Mutational analysis of a minibinder against a GIY-YIG nuclease family protein

The starting design was a 69-residue minibinder that laid two helices against a GIY-YIG nuclease family protein from Alphaproteobacteria. All structures and binding outcomes here were computed, with no affinity measurements behind them.

Target sequence: MAERRTEGAPKRERKRREAVPALASSDAPTGTTTPAAQHTWRGASGALYTHTVTSLIFCPEMPEGTYLLLHRDAGGAARVLRVGTLDSKARSLNLARIRQAGATLGANEVHFRIERTSAAERARIAFDIENTLAGNVAQIDATKRGAHQPA

Starting design: MIKEEIKIVIEMLKDRADFLNDYINEFEEGFKKGKPNEEALENIRLIIGDMEFLSNALERLVREEEKKR

The two are predicted to dock like this:
Amino acid sequence: MAERRTEGAPKRERKRREAVPALASSDAPTGTTTPAAQHTWRGASGALYTHTVTSLIFCPEMPEGTYLLLHRDAGGAARVLRVGTLDSKARSLNLARIRQAGATLGANEVHFRIERTSAAERARIAFDIENTLAGNVAQIDATKRGAHQPA
Amino acid sequence: MIKEEIKIVIEMLKDRADFLNDYINEFEEGFKKGKPNEEALENIRLIIGDMEFLSNALERLVREEEKKR
């Protein structure tokens, strides 16, 4: 017998992906001439990583990848609060973790990039991005303790 | 437009209720077999937290819609 009561109904792999193109616009990141839902981050290695930009509320469920949590104020200035990885097989749990961290840190914006690579490679990418954000290592004690704006 | 955002959040809440039920059942099944499922327990906590986030977002959206009147 299927012991998890997940027979059929409970394991709803169906993710609710509402097509909200206009509502998920990337108005938060400034400096683009087109409606872009993307931002490109340069890692310390020089590699470029392009992430989808969305609000914390309307962030879709997503598979494994990397993410950043930001706070964008009314004037448009943004501050990176966390860089991390999405490592769960359950897309809803990835989103739940992001929203919990965002609520704790005061984030209102998510940048995410789907990365169907190993967990180690996702960690390397997140580390690469975080190192460039920490540009002045002395300020952060070489750890992920504080946010340092990449602007 | 704000009405569409409210509908979207409502659907997200409904999906989370389904996930919550799933994880509760997973925990119960593990408990019955003497195999504690700490992952399921943590997932219950995470989904409840996400539903709280969505509830707060819904309240904010409803207030915004009422201001347009």

On helix 1, binder E5, I8, V9 and M12 gathered around target F58, while binder F19 and Y23 met target S92 and L93, respectively. On helix 2, binder F53 and A57 covered target I57, and binder N43 and I47 rested on target L93. Salt bridges joined binder D15, R16 and D50 to target R16, E61 and R99, respectively. Each step was compared with the parent sequence, the best design up to that point.

Step 1 combined K3→R, I8→Q and L61→F, and the predicted effect was positive. Binder L61 had only grazed target F58, whereas the larger F61 lay against target I57 and F58 in a shifted pose. Binder Q8 kept target F58 but lost V20, and position 3 had no lasting contact. Fuller hydrophobic coverage may explain the gain, though no mutation was isolated. All three were carried forward.

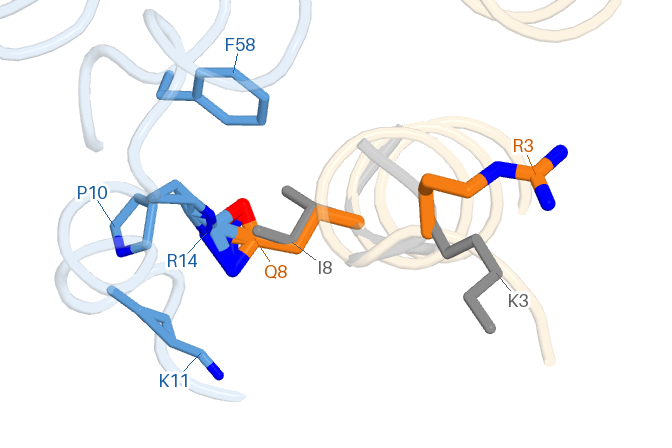
I8→Q and K3→R are shown with target P10, K11, R14 and F58, with old side chains gray, new ones orange and target residues blue. Only one of the repeated predictions is pictured each time, with dashes for its possible hydrogen bonds; the text follows the consensus of the predictions, so the two can differ.

Step 2 introduced D15→Y, D50→W and F61→V, with a strongly negative predicted effect. The variant could not be placed reliably. Tryptophan could not reproduce the salt bridge from binder D50 to target R99, and valine offered less surface to target I57 and F58, so either loss may have contributed.

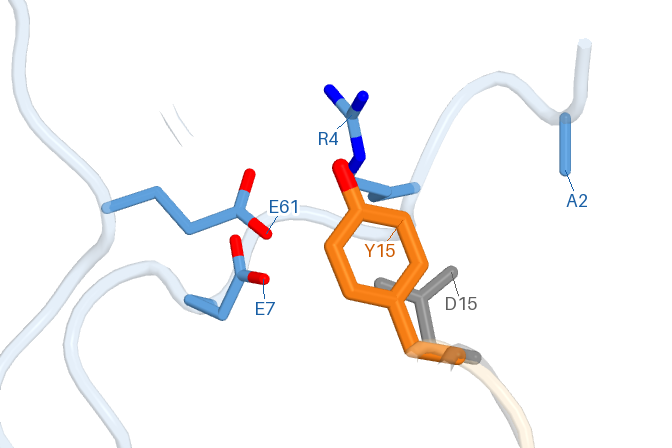
D15→Y is shown with target A2, R4, E7 and E61.

For F53→K alone, in step 3, the predicted effect was strongly negative. Binder F53 had nestled against target L56, I57 and R99, and without it no dependable pose emerged. Lysine probably suited neither the hydrophobic residues nor the positively charged arginine.

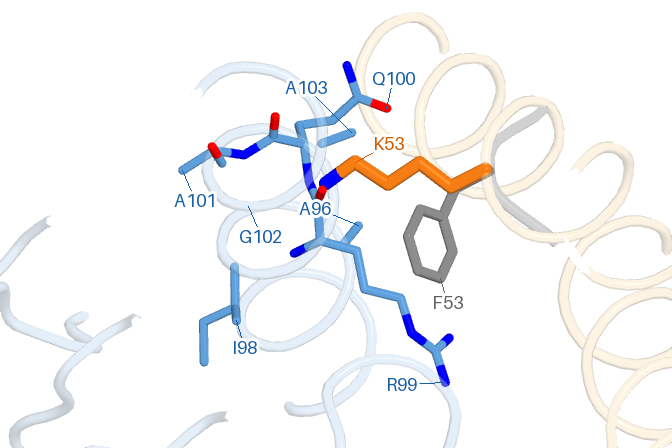
F53→K is shown with target A96, R99, Q100 and A103.

Step 4 paired E5→K with I44→V and had a positive predicted effect. The pose moved, but binder position 5 stayed on target F58 despite its reversed charge, and position 44 still had no stable partner. The contacts did not explain the gain. Both mutations joined the parent sequence.

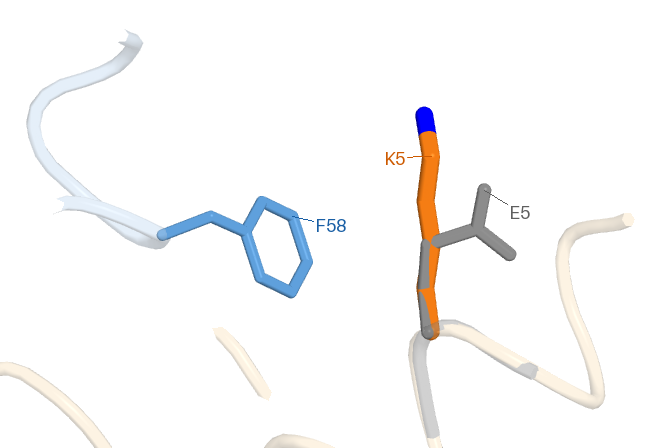
E5→K is shown with target F58.

In step 5, R16→K gave a negative predicted effect. Like the arginine, binder K16 formed a salt bridge with target E61 near target R99, although the pose changed. Charge alone seemed insufficient, perhaps because arginine's broader guanidinium group offered better geometry.

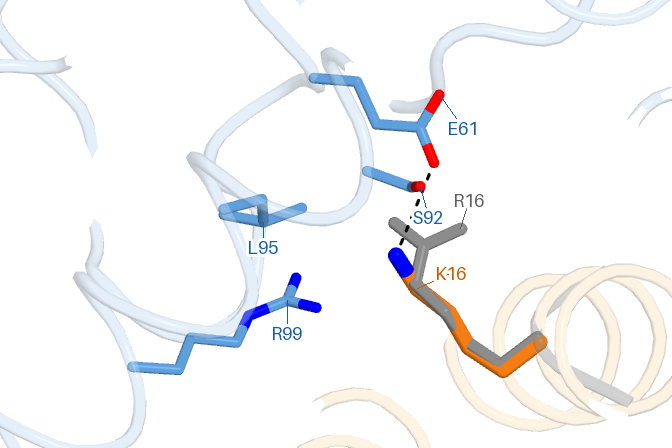
Binder R16→K is shown with target E61, S92, L95 and R99.

Step 6 made F19→S and D22→E, and the predicted effect was negative. Binder F19 had leaned on target S92, which the small serine scarcely reached, while position 22 had no persistent contact either way. Lost packing was a plausible cause, even though the altered pose relieved a like-charge approach between binder D15 and target E61.

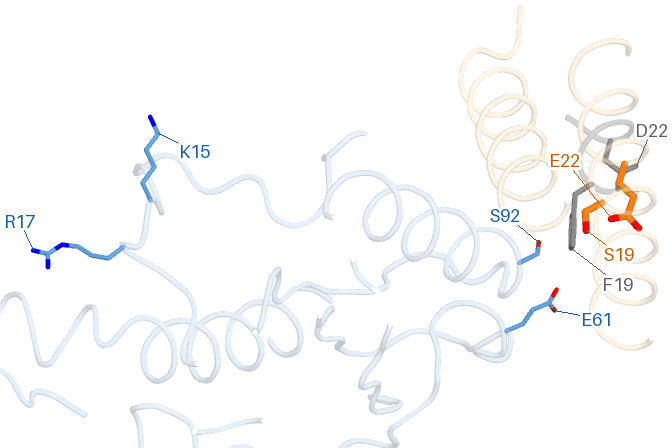
F19→S and D22→E are shown with target K15, R17, E61 and S92.

E11→R, F53→Y and L54→Y together had a strongly negative predicted effect in step 7. No reliable complex was modelled. The tyrosines may have brought unwanted polarity or bulk near target I57 and R99, and binder R11 may have repelled target R12, but these causes could not be separated.

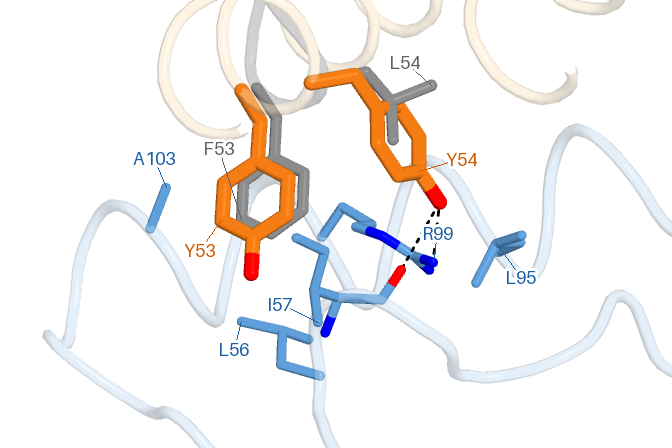
F53→Y and L54→Y are shown with target L56, I57 and R99.

Step 8 tested L54→A, whose predicted effect was strongly negative. Binder L54 had merely brushed target R99, and alanine similarly brushed target I57. However, the binder moved, and its F61 lost contact with target I57. The leucine therefore appeared to support the interface indirectly, perhaps by positioning helix 2.

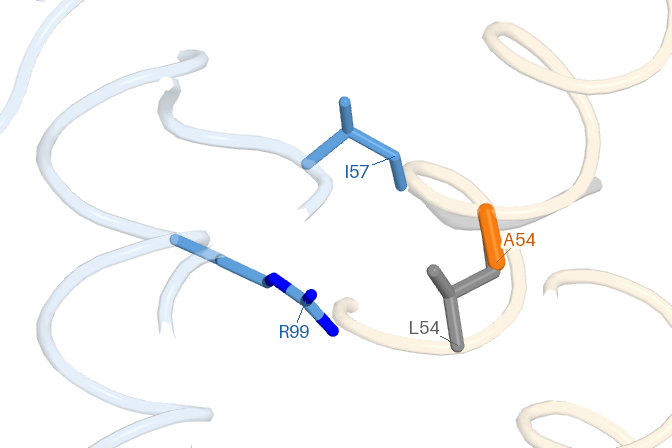
L54→A is shown with target I57 and R99.

With K5→L and E11→H in step 9, the predicted effect was roughly neutral. In a shifted pose, binder L5 met target F58 as lysine had, and H11 lost a marginal contact with target R12. Both positions seemed tolerant, and the parent sequence was retained.

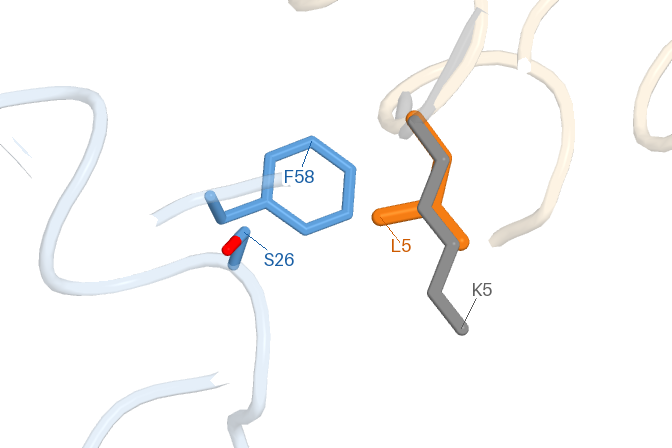
K5→L is shown with target S26 and F58.

Step 10 combined M12→E, F19→L and I47→Y, for a negative predicted effect. Binder position 12 traded packing on target F58 for a salt bridge with target R99, and L19 only skimmed target S92. Binder Y47 kept target L93 and added packing and a hydrogen bond with target S92. The new polar contacts apparently did not repay the lost packing.

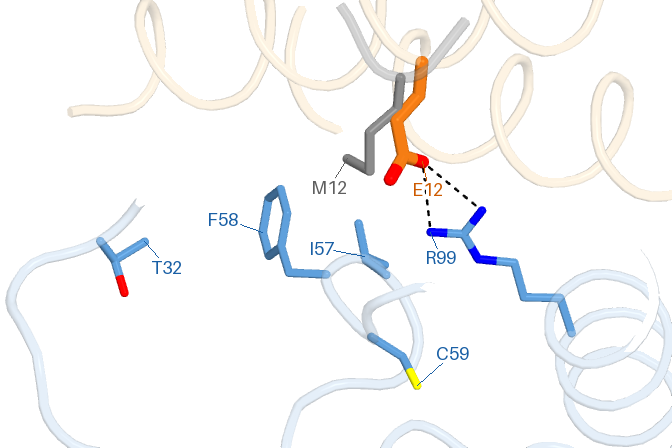
M12→E is shown with target I57, F58 and R99.

Y23→H, in step 11, produced a large negative predicted effect. Binder Y23 had rested against target L93, whereas histidine held no consistent contact and the pose moved. The smaller, more polar ring probably could not cover that leucine.

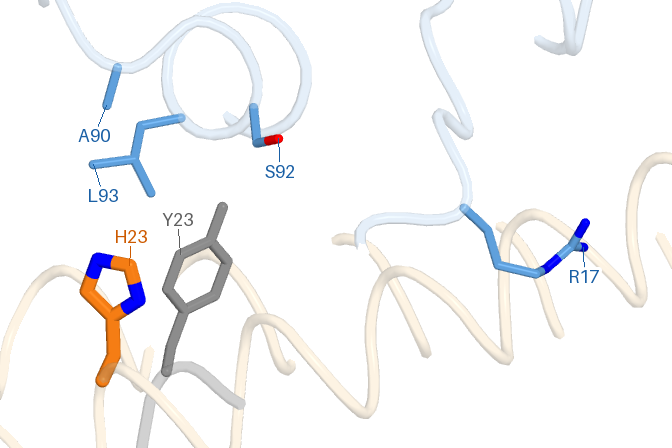
Y23→H is shown with target R17, A90, S92 and L93.

Step 12 coupled R16→K with D50→I, and the predicted effect was strongly negative. The binder had no trustworthy placement. Since R16→K alone had cost less, the further loss pointed to binder D50, whose salt bridge with target R99 isoleucine could not replace.

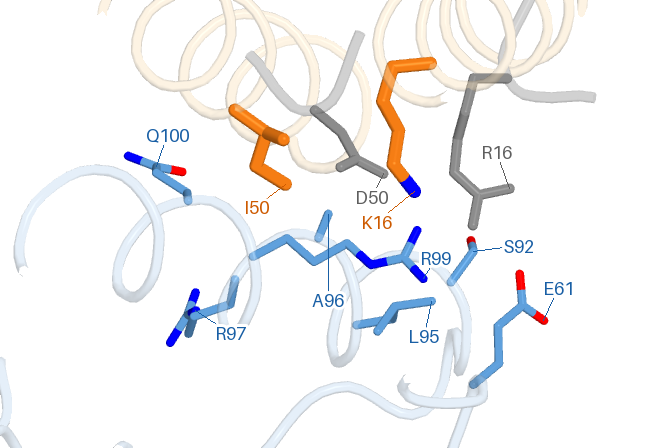
Binder R16→K and D50→I are shown with target E61, A96 and R99.

In step 13, E11→Q, M12→Q and L41→F had a negative predicted effect. Binder Q12 left target F58 and hydrogen-bonded to target R99 and the backbone of target I57, while binder Q11 and F41 had no stable partners. As in step 10, the setback accompanied a trade of hydrophobic for polar contact at position 12, though that mutation was not isolated.

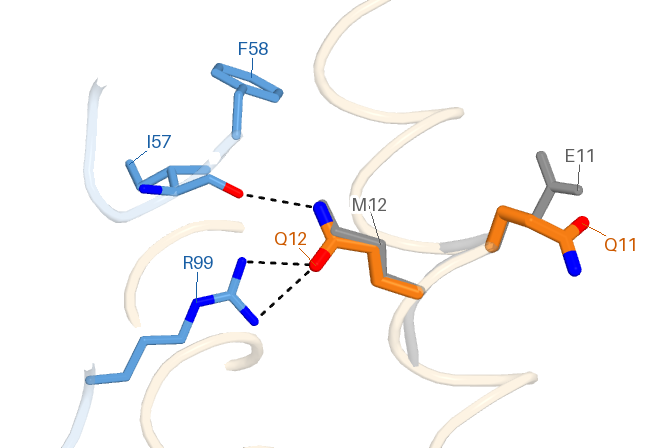
M12→Q and E11→Q are shown with target I57, F58 and R99.

Step 14 made F53→E, and its predicted effect was strongly negative. The glutamate touched target A103 instead of L56, I57 and R99, forming no salt bridge, and binder F61 also lost target I57. With either charge faring badly, this site appeared to need a hydrophobic side chain.

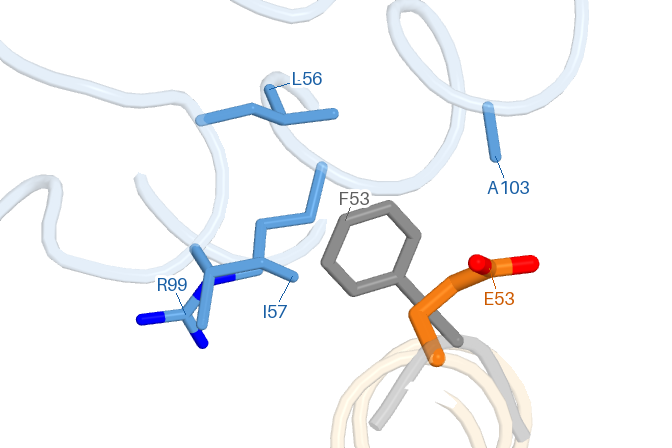
F53→E is shown with target L56, I57, R99 and A103.

For L54→M with A57→L, in step 15, the predicted effect was strongly negative. No credible pose was obtained. The small binder A57 had sat directly against target I57, so leucine may have crowded it, although replacing binder L54 could also have been responsible.

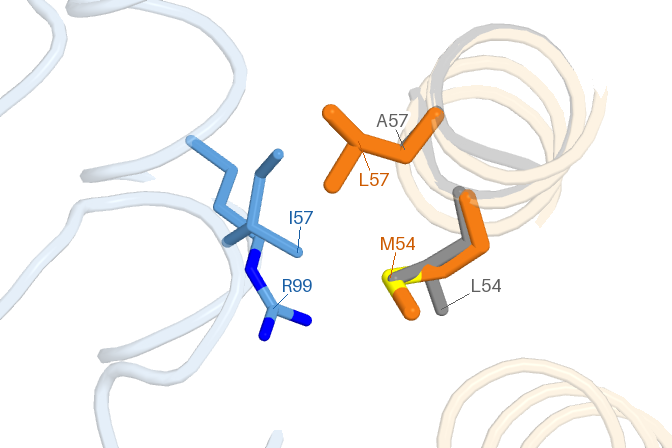
A57→L and L54→M are shown with target I57 and R99.

Step 16 introduced F19→I, with a positive predicted effect. Binder I19 preserved the contact with target S92, and in the adjusted pose binder R16 packed against target E61 as well as forming its salt bridge. The compact, branched side chain may have let this region settle more closely. The mutation entered the parent sequence.

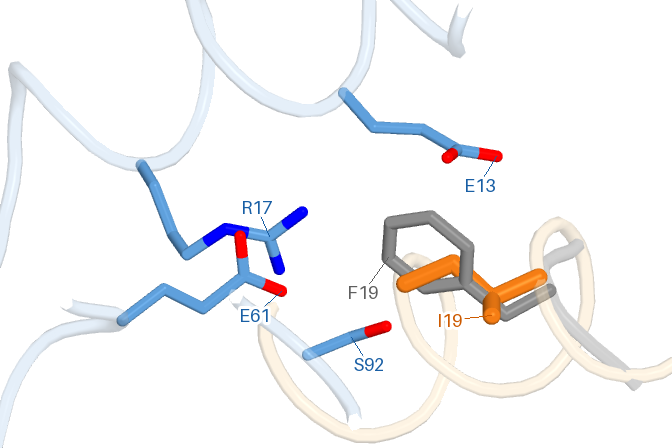
F19→I is shown with target E13, R17, E61 and S92.

M12→Q and I19→D, in step 17, gave a negative predicted effect. Binder Q12 again exchanged target F58 for hydrogen bonds. Binder D19 gained salt bridges with target R12 and R16 and a hydrogen bond to target S92, but lay near the like-charged target E61, against which binder R16 no longer packed. Repulsion and lost packing may have outweighed the new bonds.

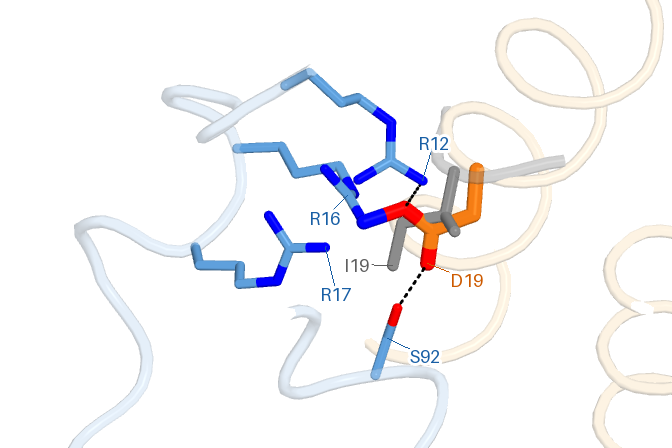
I19→D is shown with target R12, R16, R17 and S92.

Step 18 paired R16→E with N43→L, and the predicted effect was strongly negative. Binder position 16 switched its salt bridge from target E61 to target R99. Binder L43 stayed on target L93, but binder I47 lost that contact. The charge reversal may have drawn the binder into a poorer position.

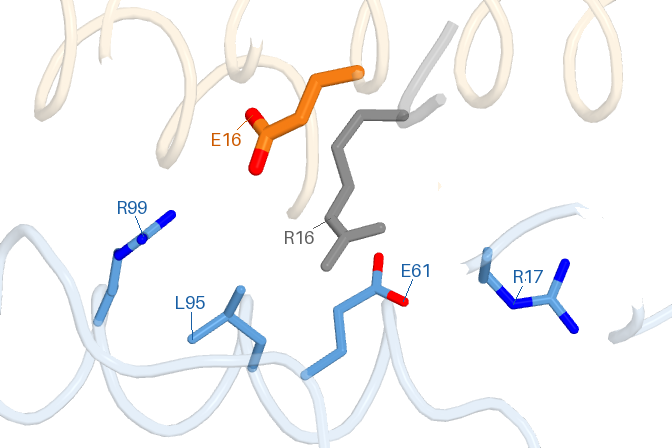
Binder R16→E is shown with target R17, E61, L95 and R99.

In step 19, Q8→L, R16→L and L54→I had a large negative predicted effect. The pose became too uncertain to interpret. Leucine could not form a salt bridge with target E61, and binder position 54 had already been sensitive, so either change may have contributed.

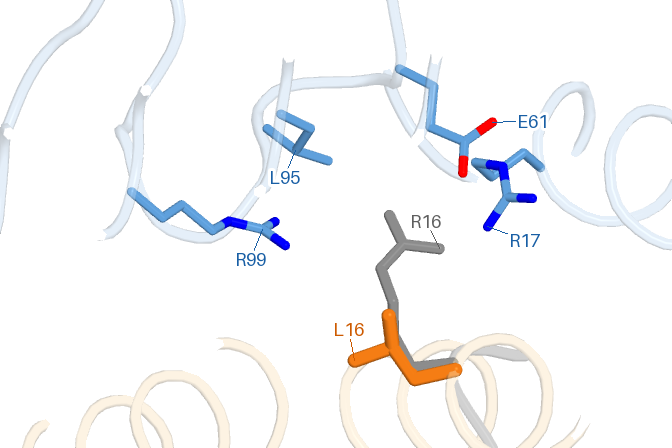
Binder R16→L is shown with target R17, E61, L95 and R99.

The best design came from step 16 and carried K3→R, E5→K, I8→Q, F19→I, I44→V and L61→F. It was predicted to be far better than the start, with a confidently modelled interface.

Final design: MIREKIKQVIEMLKDRADILNDYINEFEEGFKKGKPNEEALENVRLIIGDMEFLSNALERFVREEEKKR

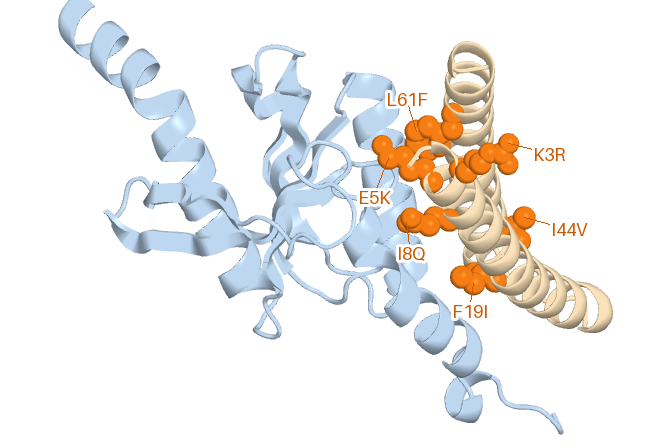
The final complex is shown with the target pale blue, the binder pale orange and side chains that differ from the start as orange spheres.

Overall, the predictions favored hydrophobic coverage of the target's L56, I57 and F58 loop by binder M12, F53 and F61, with a small A57 and a supporting L54. At target S92 and L93, they favored isoleucine at binder position 19 and tyrosine at 23. Between these patches, they favored binder R16 opposite target E61 and binder D50 opposite target R99. They disfavored charge at position 53, alanine at 54, and designs that broke either salt bridge or exchanged packing at positions 12 and 19 for polar contacts.